# Recognizing an exposed sheet on a DIM6/NTAB family protein

The target, a conserved bacterial protein of the DIM6/NTAB family, poses a problem of mixed chemistry. Its strands and loops display aliphatic side chains among glutamates, small polar residues and backbone amides. A binder must cover the nonpolar surface without stripping water from polar groups that it leaves unpaired.

Target sequence: MDKYFYAPTGEHELQYSPVNAIIGPRPIGWISSVSPSGQANLAPYSFFNVFNRKPPIIGFASIGRKDSVRNIEATGQFCWNMVSTSQLAAMDATSDPITGDEFEFAGIEKAPSRLIAVPQVAQSHAVFECLLTQIEQLKDASGKVTESVMVFGEVIGVHLDRSMIDDGLFITERAEPLLRSGGAETYFRITAESRIDYRR

The starting design is an 80-residue minibinder that meets this surface with five strands.

Starting sequence: MYNLFIAIVDDDGEVEYFEADISEEAAEEIRDNIEEFVRSLAGDGVKATLLRANGYVVLALFEYDGKVSRLIVAIREKEQ

All structures and binding effects described here come from computation, not experiment. Each round edits the template, meaning the best design so far.

## The sheet face at target Leu131 and Glu154

Round 1 combines E19Q and R52E. Binder Glu19 rests on target Pro36, while binder Arg52 lies against target Leu131 and forms a salt bridge with Glu154. The variant is predicted to lose much of its affinity. No reliable binding mode emerges, plausibly because a carboxylate now faces Glu154, although the two edits cannot be separated.

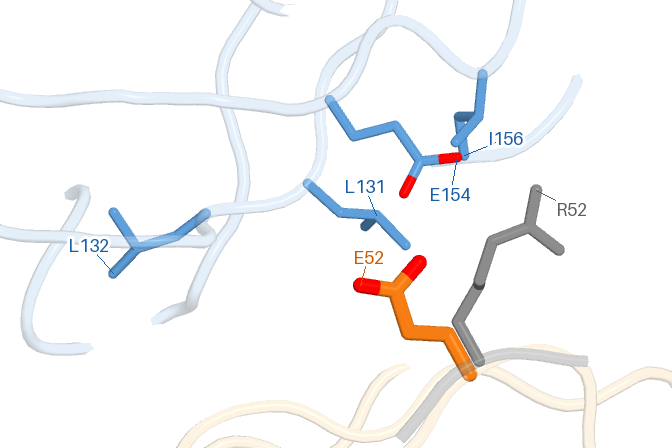
R52E, overlaid on the template's pose, with the old side chain gray, the new one orange, and target Leu131, Leu132, Glu154 and Ile156 blue. Throughout, dashed lines are the polar contacts of just the one model drawn; a bond that most other predictions lack is treated as absent in the text.

Round 2 replaces the same two residues through E19P and R52M. In the model, this pair appears to impair binding severely, and the binder's placement becomes uncertain. Methionine cannot form the salt bridge, and proline, lacking an amide hydrogen, may disturb the second strand.

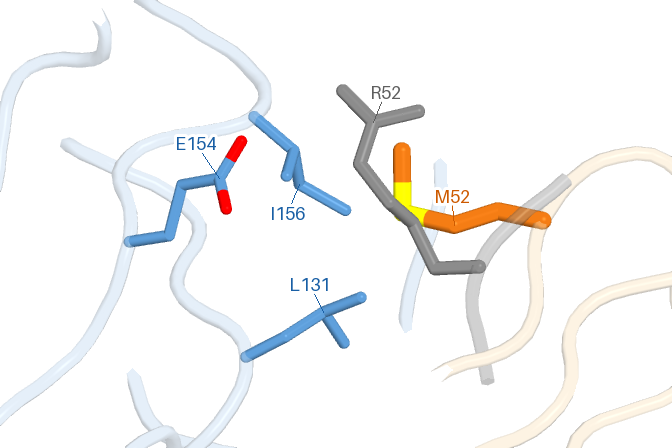
R52M beside target Leu131, Glu154 and Ile156.

Round 3 makes L59M in the fourth strand, where the leucine touches target Leu131. The binder bearing this edit is expected to engage the target far less tightly than the template does. There are no dependable contacts to explain the loss, though a branched leucine may fit where a flexible methionine does not.

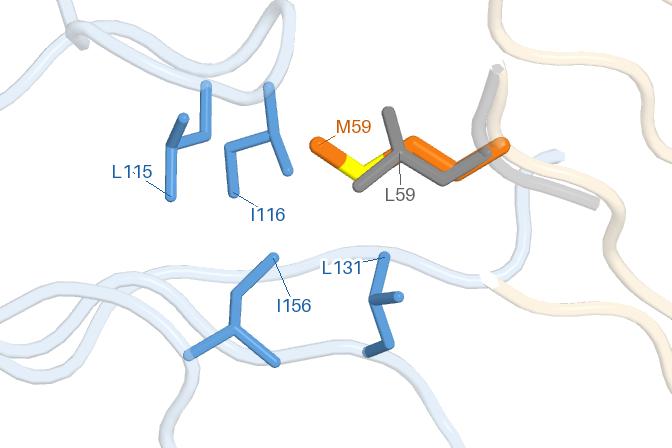
L59M, overlaid on the template's pose, near target Leu115, Ile116, Leu131 and Ile156.

## The target's loops and exposed backbone

Round 4 brings together Y17F, N54Q and R76Y. Binder Tyr17 covers target Val34, Ser37 and Gly38 and hydrogen-bonds to the Ala117 backbone. Binder Asn54 bonds to the backbone of target Leu132, and binder Arg76 meets target Glu73 and Ala74. Next to the template, the variant is predicted to bind far worse, with no well-defined complex. Disrupted hydrogen bonding is a possible cause, but no single edit can be blamed.

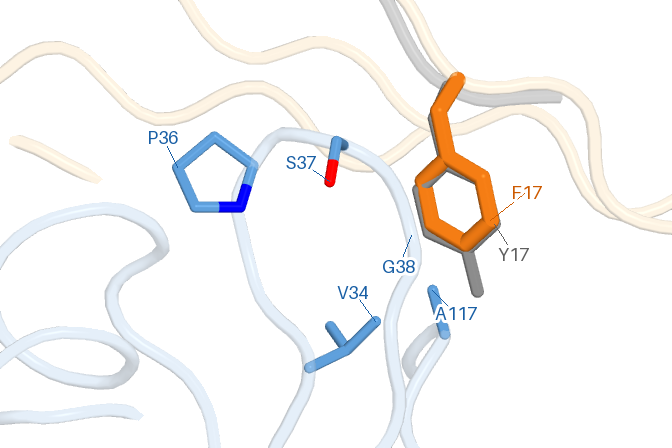
Y17F with target Val34, Pro36, Ser37, Gly38 and Ala117.

Round 5 pairs F5R with R70Q. Binder Phe5 contacts target Pro36 and Thr75, and binder Arg70 leans on target Leu115. As a result of these edits, computed affinity decreases sharply. The binder finds no convincing position, perhaps because a charge now meets an uncharged patch, or because glutamine covers less of Leu115.

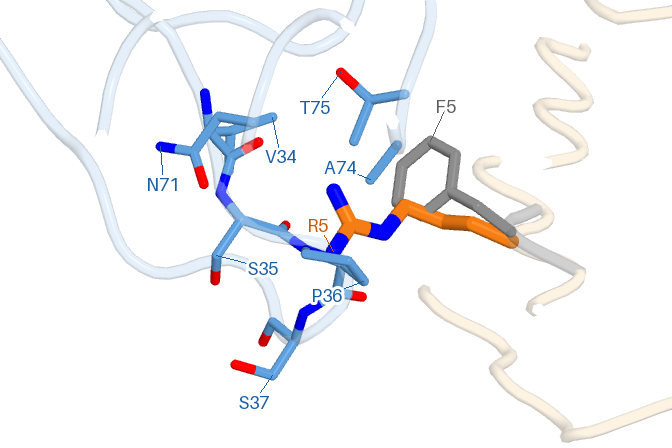
F5R, overlaid on the template's pose, among target Val34, Ser35, Pro36, Ser37, Asn71, Ala74 and Thr75.

Round 6 introduces I72Q in the fifth strand, where the isoleucine sits against target Ile116. The prediction is that this variant will lose a great deal of affinity. Its docking is unresolved, and the likely cost is a polar amide in place of a hydrophobic contact.

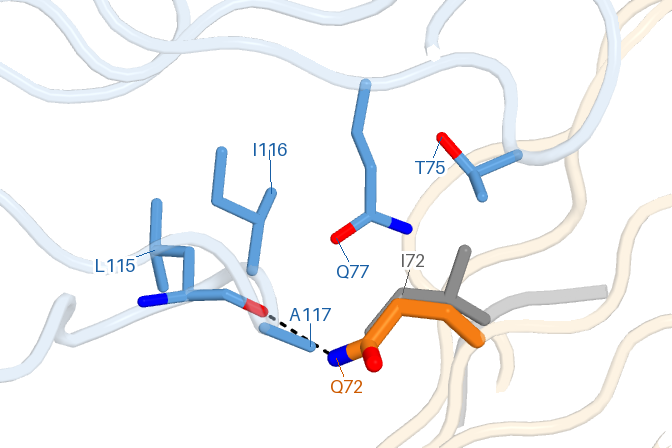
I72Q near target Thr75, Gln77, Leu115, Ile116 and Ala117.

Round 7 applies N54D to the binder residue that hydrogen-bonds to the backbone of target Leu132. As modeled, the edit appears to impair binding greatly, leaving no trustworthy pose. Aspartate has nearly the shape of asparagine but is charged and cannot donate a hydrogen bond, which suggests that the site needs a neutral donor.

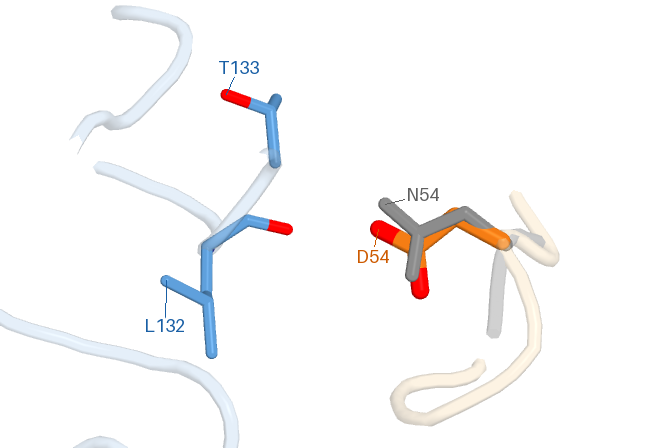
N54D, overlaid on the template's pose, beside target Leu132 and Thr133.

## Target Pro36 and the surrounding surface

Round 8 tests E19H alone, at the binder's second-strand contact with target Pro36. The binder bearing it is predicted to engage the target more tightly than the template does. His19 keeps that contact and adds target Ser37, probably because a flat ring suits this loop better than a carboxylate. E19H enters the template.

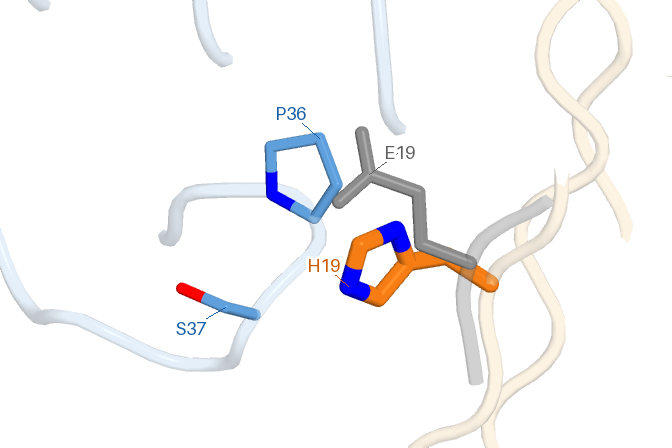
E19H beside target Pro36 and Ser37.

Round 9 combines V9Y, V57T and R76N. Binder Val9 touches target Ile116 and Ala117, binder Val57 touches target Gly76 and Leu131, and binder Arg76 now forms a salt bridge with target Glu73. Next to the template, the variant binds far worse in the model. All three new residues hydrogen-bond to target backbone, but the salt bridge disappears, binder positions 57 and 59 leave Leu131, and Ala117 loses its contact with binder Val15 and its bond to Tyr17. The added bonds apparently do not repay these losses.

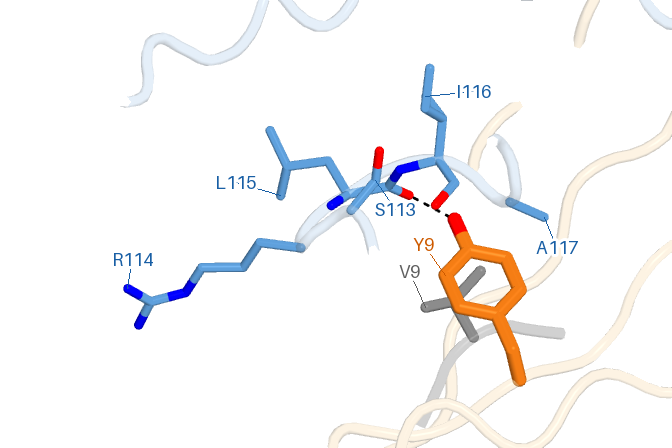
V9Y along target Ser113, Arg114, Leu115, Ile116 and Ala117.

Round 10 joins N3D, at a residue that only grazes target Pro36, with R52Q, at the partner of target Leu131 and Glu154. As a result, predicted affinity falls steeply, and no clear binding mode remains. Loss of the salt bridge is a reasonable suspect, since all three Arg52 replacements share it, though none is tested alone.

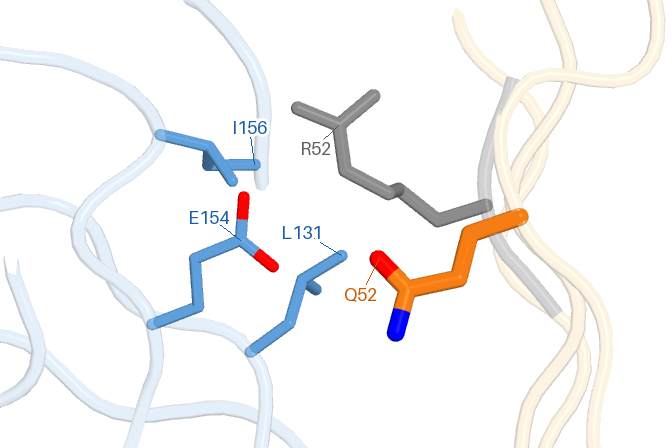
R52Q, overlaid on the template's pose, with target Leu131, Glu154 and Ile156.

Round 11 makes N3A and H19G, where binder Asn3 skims target Pro36 and binder His19 covers Pro36 and Ser37. The variant is expected to lose affinity heavily. Neither new residue keeps a consistent contact, and the hold on target Ile116 and Ala117 loosens. Glycine may both uncover the proline and weaken its own strand.

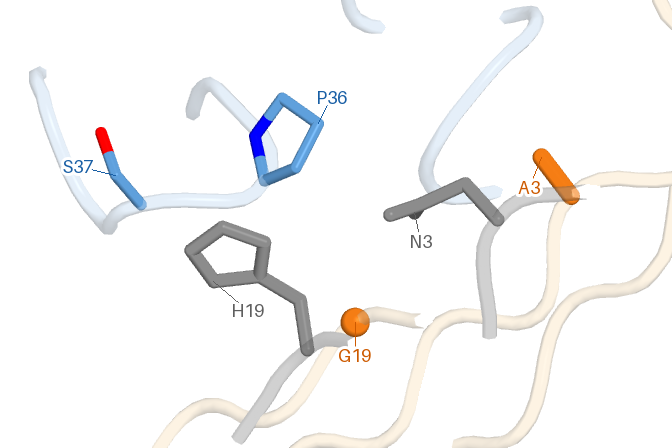
H19G and N3A near target Pro36 and Ser37.

Round 12 combines H19F, L59E and R76Q, altering the contacts with target Pro36 and Ser37, with Leu131, and with Glu73, respectively. The modeled combination appears to impair binding. Pro36, Leu131 and Glu73 stay in contact, but the Ser37 contact and the Glu73 salt bridge go, and binder Arg52 shifts from Leu131 to target Ile156. The contacts do not explain why this variant suffers less than L59M does.

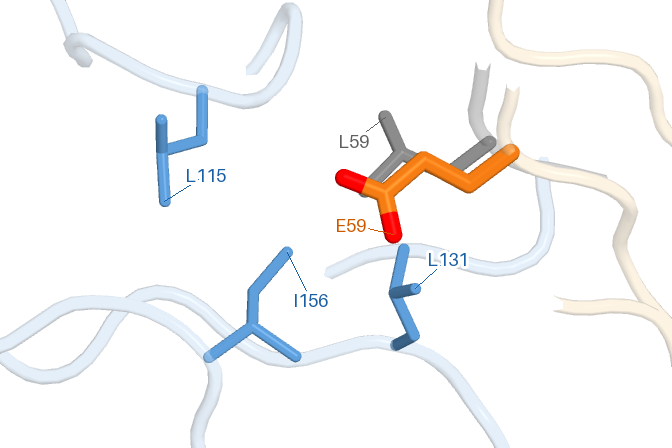
L59E among target Leu115, Leu131 and Ile156.

## The rim, from target Gly38 to the Glu73 helix

Round 13 introduces Y17F, R76S and E79R. Binder Tyr17 touches target Val34, Gly38 and Ala117, bonding to the Ala117 backbone. Binder Arg76 pairs with target Glu73, while binder Glu79, in a loop, has no regular partner. The edited binder is predicted to engage the target more tightly than the template does. Phe17 keeps Gly38 and Ala117 without the hydrogen bond, and Ser76 only brushes the helix. Arg79 takes over the Glu73 salt bridge despite touching the like-charged target Arg65. The relocated bridge may contribute, but it is not isolated. All three edits are carried forward.

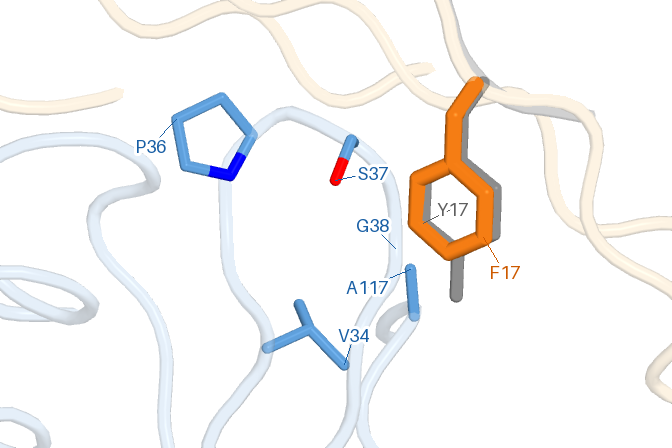
Y17F with target Val34, Pro36, Ser37, Gly38 and Ala117.

Round 14 pairs F5V with F17L. Binder Phe5 lies on target Pro36 and Thr75, and binder Phe17 on target Gly38 and Ala117. Next to the template, the variant is computed to bind better, and both edits are kept. Val5 retains only Pro36, Leu17 makes glancing contacts, and binder His19 leaves target Ser37. These sparser contacts do not account for the gain, though smaller side chains might let the sheet settle more easily.

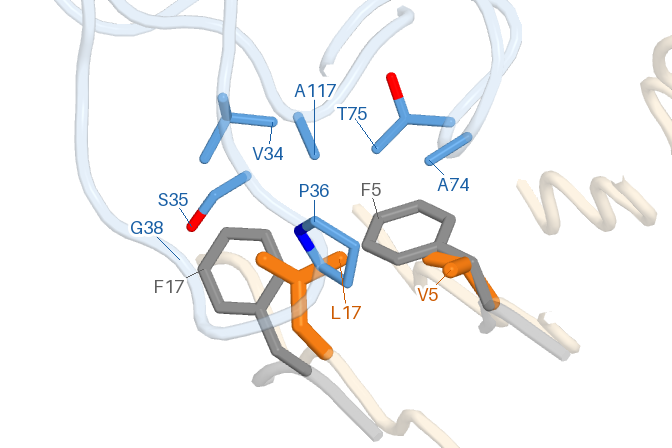
F17L and F5V among target Val34, Ser35, Pro36, Gly38, Ala74, Thr75 and Ala117.

Round 15 makes A74V and S76K, where binder Ala74 meets target Thr75 and binder Ser76 meets target Glu73. With these edits, modeled affinity decreases markedly, and the complex is no longer well defined. Lysine could in principle pair with Glu73, so crowding by valine is a plausible but unproven cause.

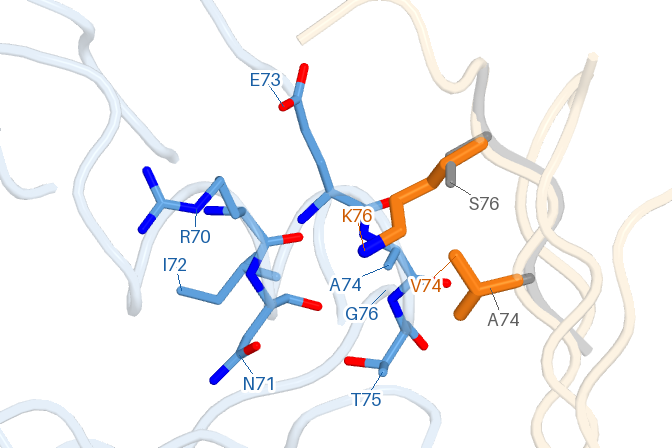
A74V and S76K, overlaid on the template's pose, along target Arg70 through Gly76.

Round 16 places V38I in the binder's second helix, where valine has no lasting contact with the target. The variant is predicted to keep roughly the template's affinity. Isoleucine likewise stays clear of the target, which probably explains the result, and the template is unchanged.

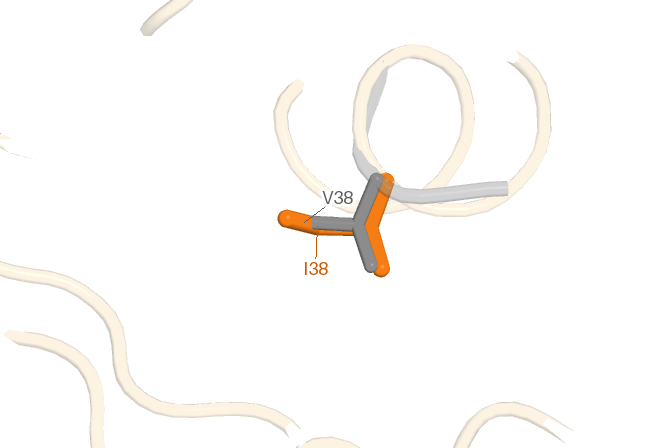
V38I, with no target residue close enough to be drawn.

## The interface as a whole

The best design is the template from round 14, carrying F5V, Y17L, E19H, R76S and E79R. It is predicted to bind far better than the starting design, through a confidently modeled interface.

Final sequence: MYNLVIAIVDDDGEVELFHADISEEAAEEIRDNIEEFVRSLAGDGVKATLLRANGYVVLALFEYDGKVSRLIVAISEKRQ

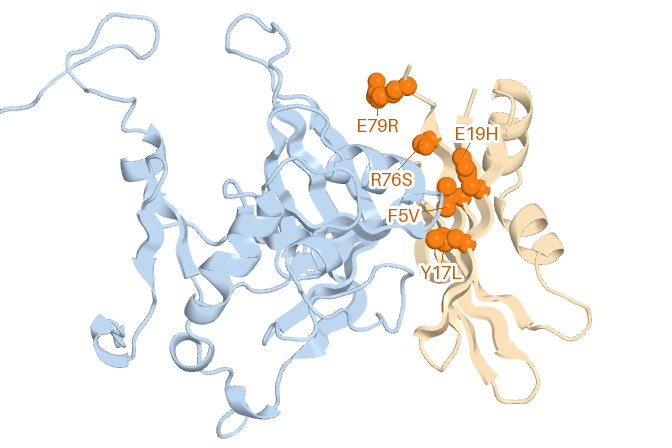
The final complex, with the target pale blue, the binder pale orange, and side chains that differ from the start as orange spheres.

The predictions favor an aliphatic center: binder Val57 and Leu59 against target Leu131, and binder Val9 and Ile72 against the loop around target Ile116. Beside it, they favor Asn54 as a neutral partner for the target's Leu132 backbone, and arginines at binder positions 52 and 79 opposite target Glu154 and Glu73. Single edits support Leu59, Ile72, Asn54 and His19, the preferred cover for target Pro36. The other preferences rest on combined edits.

Elsewhere, the models favor modest side chains at binder positions 5, 17, 74 and 76. They argue against glutamine at 72, aspartate at 54, methionine at 59 and removing the charge at 52, and against trading nonpolar contact at the center for extra hydrogen bonds.